# Tuning a minibinder against an alkaline-shock protein

The target is an alkaline-shock protein from Bacillota: MSENYISCKAENGSINISEEVISAMVRTAVTEVEGVAGISNTTTGEIAELIGIKSMSKGITVQIIDDTVKVDVIILVRYGCNIVNVAREVQNSVGEVVQAVTGIEKAEINVHVSGVAFEK

The starting minibinder has 71 residues: NEEEKEEKEIILKIILRRLLILFRIFQRYINKDKKIMKKILEKLEKAAEEFRKLAKEMGLPFYVEVEIYPN

Folding the sequences together gives this model.
Amino acid sequence: MSENYISCKAENGSINISEEVISAMVRTAVTEVEGVAGISNTTTGEIAELIGIKSMSKGITVQIIDDTVKVDVIILVRYGCNIVNVAREVQNSVGEVVQAVTGIEKAEINVHVSGVAFEK
Amino acid sequence: NEEEKEEKEIILKIILRRLLILFRIFQRYINKDKKIMKKILEKLEKAAEEFRKLAKEMGLPFYVEVEIYPN
């Protein structure tokens, strides 16, 4: 159960969205990027240690810190694809999602490649 | 049961995309036209209700609340 949400207020209404919903939207955007074979549901100790997150469920973590959003995603890249280009496209797509939901222009988007999928 | 789960996941994805589009529009008009913003909020409220219902059926801990102020 998450206790964190993004609250967006306008003069005539407001929207509250949990981190879990943001993570779901991020997941959808990531899987639609060409060259992404999947999102890692299993985090190795090295990857979790590198990103400084003790628990990373379903390969996507969203952290809301004051006026900043930090997203960490762990992906598998399809064999034969340029890993750097795929990661950059994922970063751009996730950033767009976060901006759309939160209104924050520059979120920290960290993309971690856990491996390469040999099959398509 | 597997067909039903797959159908719900597809529907969930569609609703999520609709919500994202509406959020993008919301952010574009947040400090601009009140009449347009009210229509956006009404569409968001309806989509959030659909999302909330489906998420509950799937046992997902998703929360989206839309409040529309009077007048």

The site combines a stretch of target strands and loop, from Y5 to S18, with a largely hydrophobic helical surface that includes V21, M25, V97 and V101. The binder lays two helices across it and pairs a strand with the target's backbone.

Structures and outcomes here are computed, not measured, and may be mistaken. Each step mutates the best design so far, and its mutations carry forward only if the variant scores above that design.

## The target's loop and helices

The first step makes L41F in the binder's second helix, where leucine touches target N12, G13 and I15. The mutation is predicted to be tolerated, with no clear change, so leucine stays. The ring also reaches target A10 and S14, but contacts elsewhere with target G103 and E11 recede, perhaps offsetting the gain.

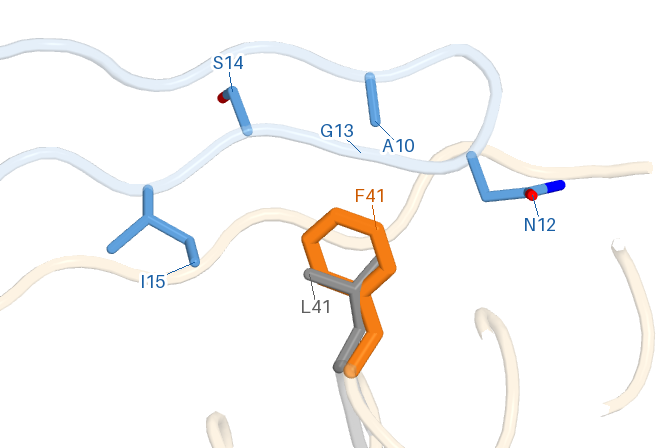
L41F beside target A10 and N12 to I15, with the old side chain gray, the new one orange and the target blue. Each close-up shows one of several predicted models, with close polar atoms joined by dashes; the text goes by what most predictions agree on, which may be fewer bonds.

Next, L20Y replaces a first-helix leucine resting on target V97. The variant scores about level with the start. Tyrosine adds target M25, A100 and V101, so touching more surface does not guarantee a gain.

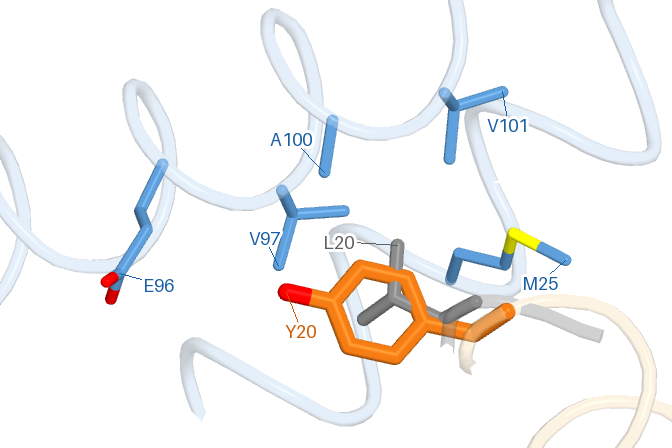
L20Y with target M25, V97, A100 and V101.

Q27R and F62R come together. Binder Q27 hydrogen-bonds to the backbone of target V101 and touches G103, while binder F62 lies against target E20, V21 and A24. The pair is predicted to be advantageous and is kept. R27 bonds to the backbone of target A100, V101 and T102, whereas R62 only grazes target V21. Arginine plausibly suits the exposed carbonyls at this helix end, though this step cannot separate the two mutations.

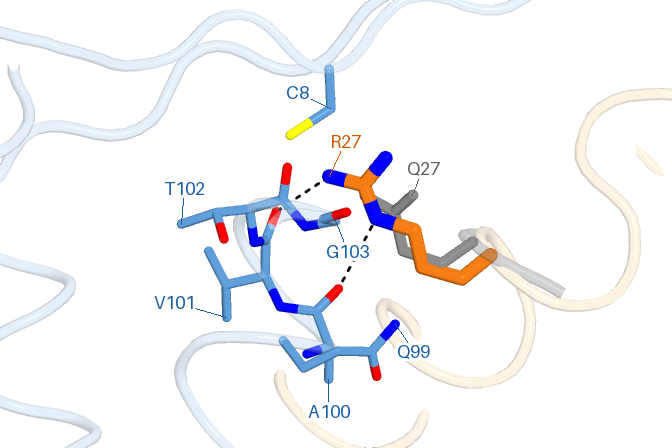
Q27R with target C8 and Q99 to G103.

L41F returns in this new background, where leucine touches target N12 and G13. It scores above the best design so far and carries forward. The ring adds target A10 and S14, and binder N31 gains a hydrogen bond to the backbone of target E11. Broader coverage of the loop may help, but the benefit evidently depends on the rest of the binder.

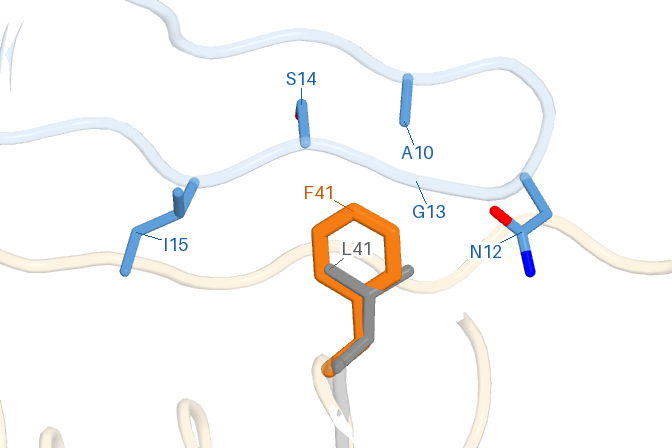
L41F with target A10, N12, G13, S14 and I15.

One helical turn along, L44M changes a leucine contacting target I15. The mutation is predicted to be advantageous and is retained. Methionine meets the same residue, so the contacts do not explain the gain; its flexibility may allow a better fit.

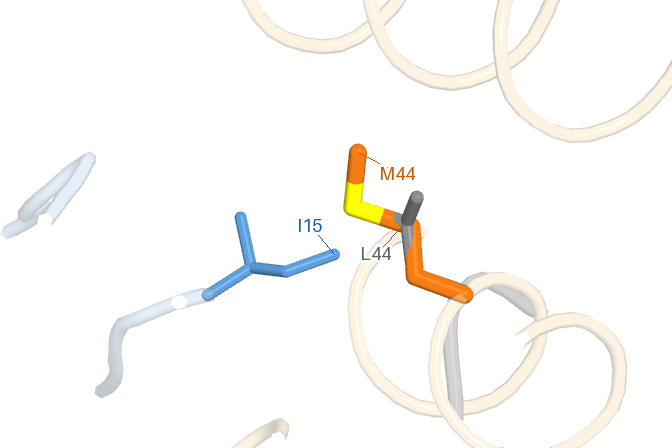
L44M beside target I15.

## The binder's first helix and the loop before its strand

R17P replaces an arginine that forms a salt bridge with target E32. The variant scores far below the best design so far. Proline makes no lasting target contact and, lacking a backbone NH, probably disturbs the helix as well as removing the charge pair.

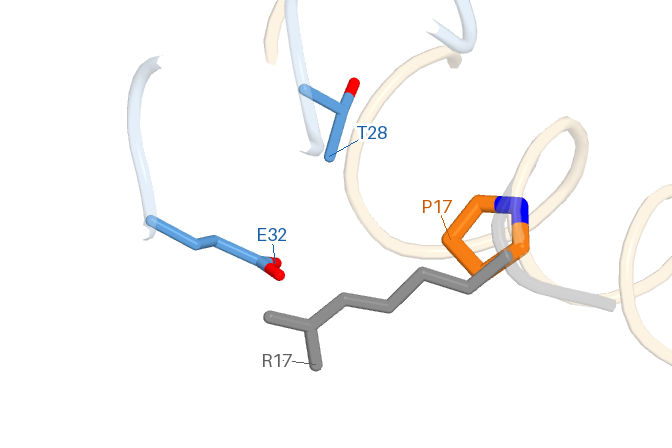
R17P with target T28 and E32.

R24K exchanges positive side chains at a position that only brushes target E96 and A100. The swap is predicted to be neutral. Lysine makes the same marginal contacts, suggesting that little here depends on arginine's particular shape.

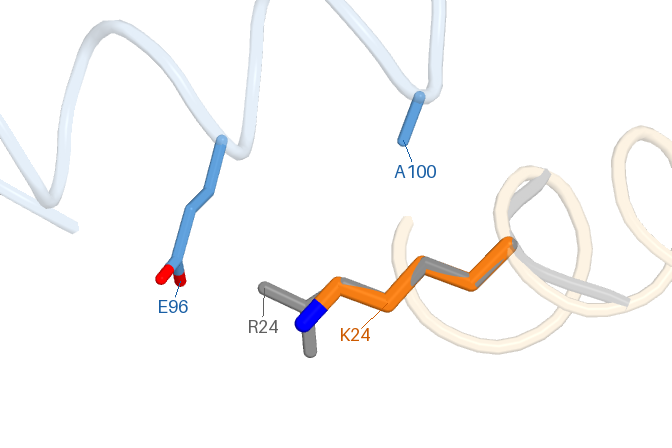
R24K near target E96 and A100.

F26W enlarges a ring that sits against target C8 and A10. This is predicted to be damaging. Tryptophan adds target K9 and I15, but binder K34 loses its backbone hydrogen bond to target N12, and binder V64 leaves target I15. The bulkier ring may displace its neighbors.

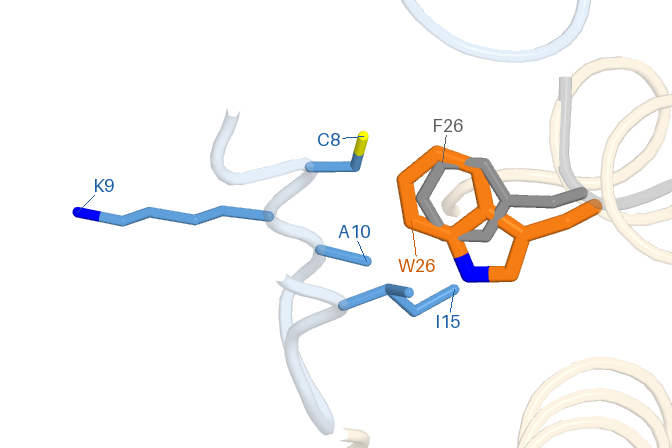
F26W with target C8, K9, A10 and I15.

Y63H alters the loop before the binder's strand, where tyrosine covers target Y5, N16, I17 and S18 and pairs with the S18 backbone. The result falls far below the best design so far. Histidine retains only the backbone bond, which suggests that the larger ring's packing matters greatly.

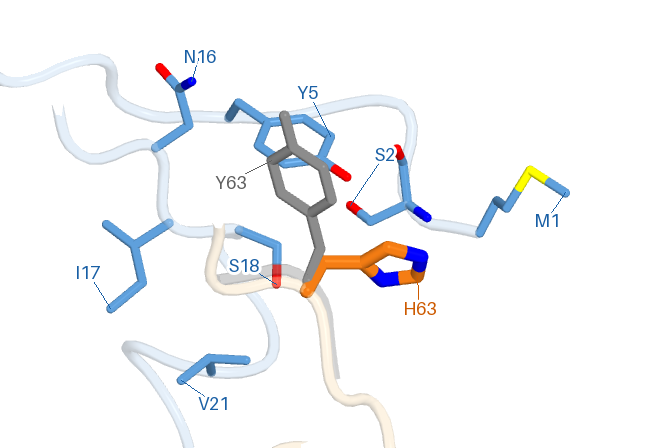
Y63H with target Y5, N16, I17 and S18.

Back in the first helix, L20S puts a small polar residue where leucine touches target M25 and V97. It is predicted to be tolerated, without benefit. Serine hardly reaches either residue. With tyrosine also neutral earlier, this position seems to contribute little.

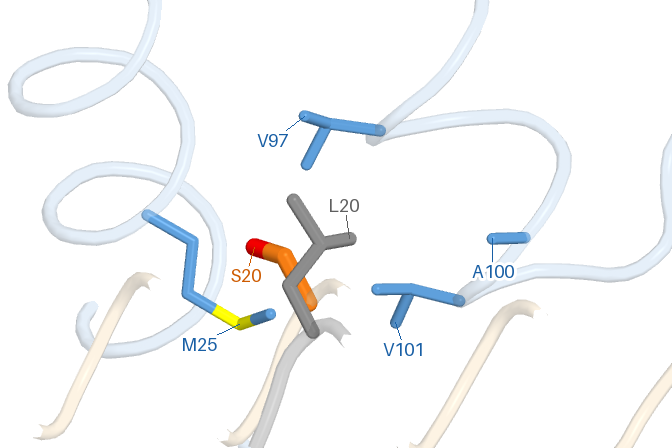
L20S with target M25, V97, A100 and V101.

R27K changes the arginine bonded to the backbone of target A100, V101 and T102. The mutation is predicted to be severely damaging. Lysine keeps the charge but loses those bonds, merely skimming target A100 and G103. The likely requirement is arginine's guanidinium group, whose spread of donors can span neighboring carbonyls.

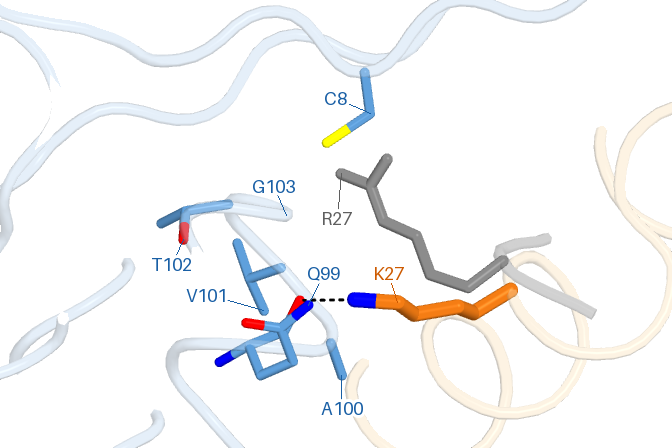
R27K with target A100, V101, T102 and G103.

## Around the target's strands

F41I replaces the ring lying over target A10, N12, G13 and S14. It scores far below the best design so far. Isoleucine reaches only N12 and G13, and binder N31 loses its bond to target E11. A short, branched side chain probably cannot cover this loop as a flat ring does.

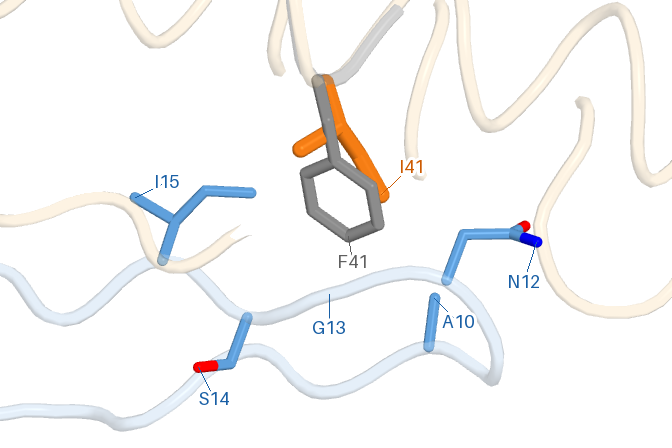
F41I with target A10 and N12 to I15.

F41L and Y63H together change that same ring and the tyrosine spanning target Y5 and N16 to S18. The combination is predicted to be highly damaging. L41 gives up target A10 and S14 while gaining I15; H63 keeps only target Y5 and S18. Reduced aromatic coverage is a plausible cause, but Y63H alone already does great harm, so leucine's share is unclear.

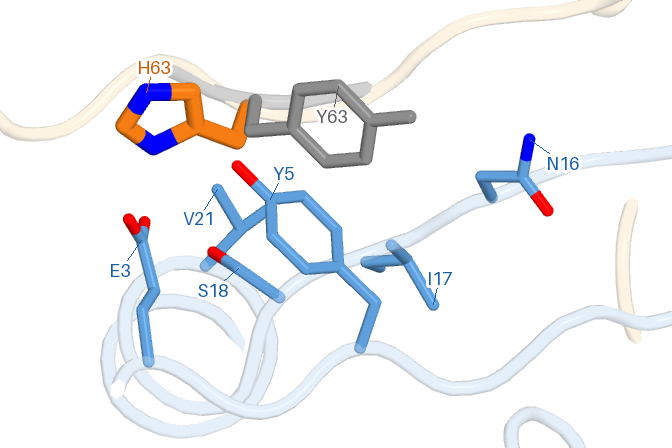
Y63H with target Y5, N16, I17, S18 and V21.

## Across the binder's helices and strand

L19F enlarges a first-helix residue in faint contact with target M25. The variant scores below the best design so far. Phenylalanine engages M25 no better, and although some contacts around target I15 shift, they offer no clear explanation.

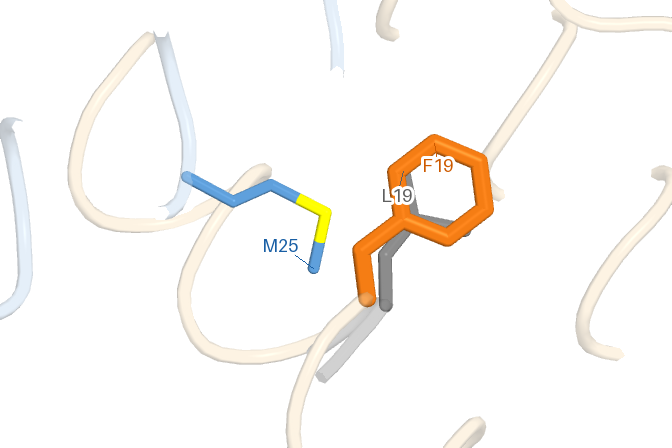
L19F near target M25.

K38L removes a charge from the second helix, where lysine scarcely meets target N12. The prediction is essentially unchanged. Leucine is just as loosely engaged, consistent with a peripheral position.

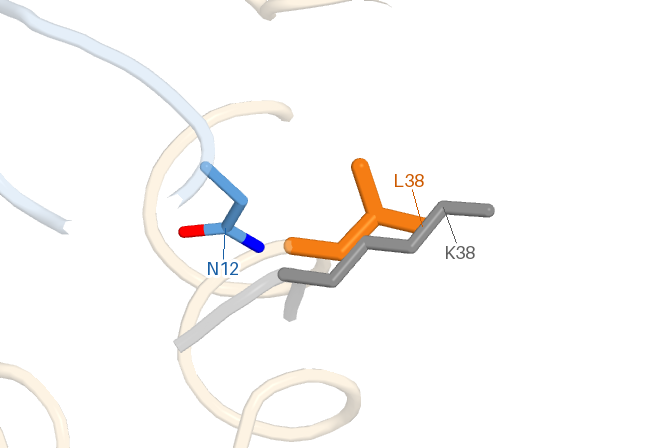
K38L near target N12.

In the binder's strand, V64M replaces a valine nestled among target I15, I17 and V21. The change is predicted to be damaging. Methionine holds only I17. Compact, beta-branched valine probably suits both the strand and this space better.

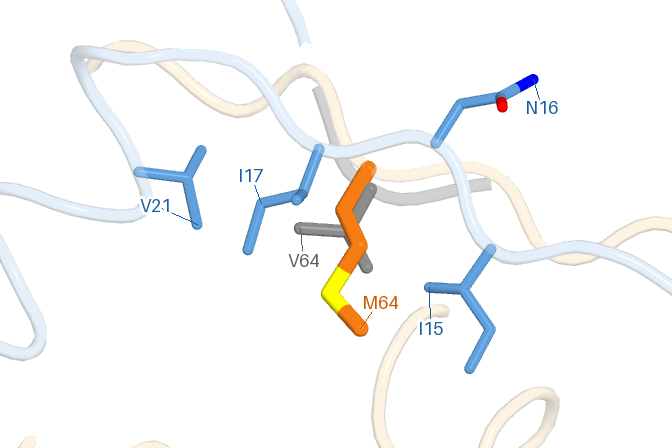
V64M with target I15, N16, I17 and V21.

R27Q and K38H alter the arginine bonded to the target's helix end and the lysine near target N12. The pair scores far below the best design so far. The variant cannot be placed reliably on the target, so its contacts are unknown. Earlier steps point to the loss of R27 as the likelier cause, though K38H is not tested alone.

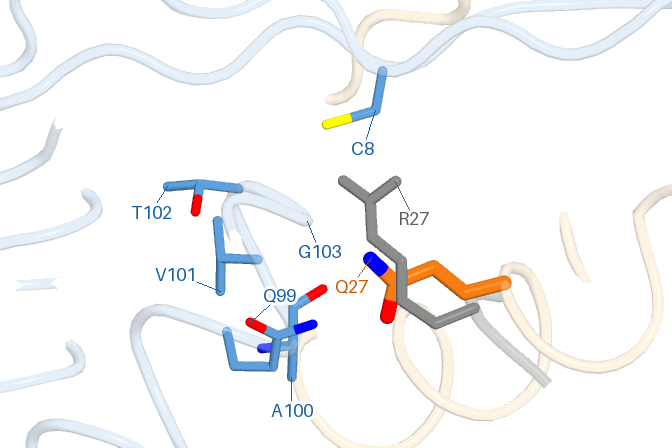
R27Q, laid onto the earlier design's pose, with target C8 and Q99 to G103.

F23L shrinks a first-helix residue that bridges target I15 and I17 on the strand and A100 and V101 on the helix. It is predicted to be strongly damaging. Leucine loses I15, and binder R27 loses its bond to target T102. The ring may both fill this junction and steady nearby contacts.

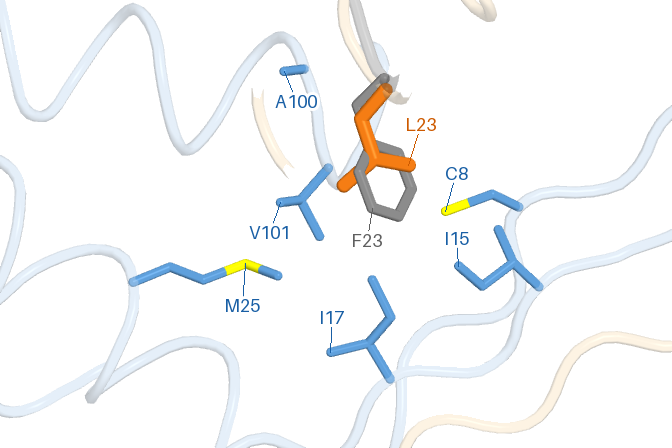
F23L with target I15, I17, M25, A100 and V101.

## The whole interface

The best design overall carries Q27R, L41F, L44M and F62R, and scores far above the start: NEEEKEEKEIILKIILRRLLILFRIFRRYINKDKKIMKKIFEKMEKAAEEFRKLAKEMGLPRYVEVEIYPN

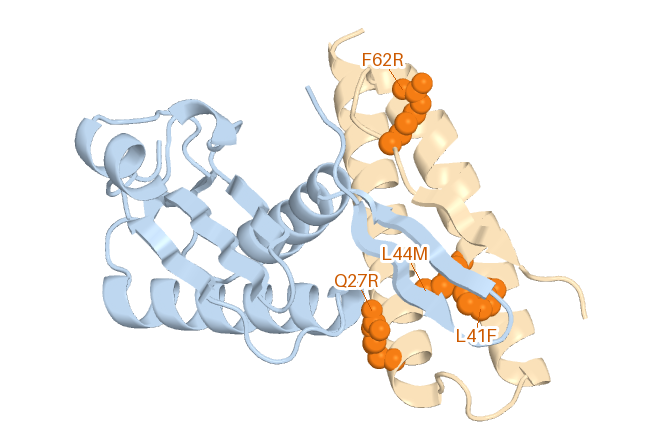
The final complex, with the target pale blue, the binder pale orange and side chains that differ from the start as orange spheres.

The predictions favor arginine at binder position 27, where it bonds to the backbone of target A100 to T102. They also favor aromatic coverage by the binder: F23 between the target's strand and helix, F41 over its loop, and Y63 beside target Y5 and N16 to S18. Around target I15, the preferred binder residues are methionine at 44 and valine at 64. The best design also keeps its backbone pairing along the target's strand and the salt bridge from binder R17 to target E32.

Binder positions 20, 24 and 38 accept the single mutations tried, and the effect of R62 alone is unknown. The predictions argue against proline at 17, lysine at 27, smaller side chains at 23, 41 or 63, and extra bulk at 19, 26 or 64.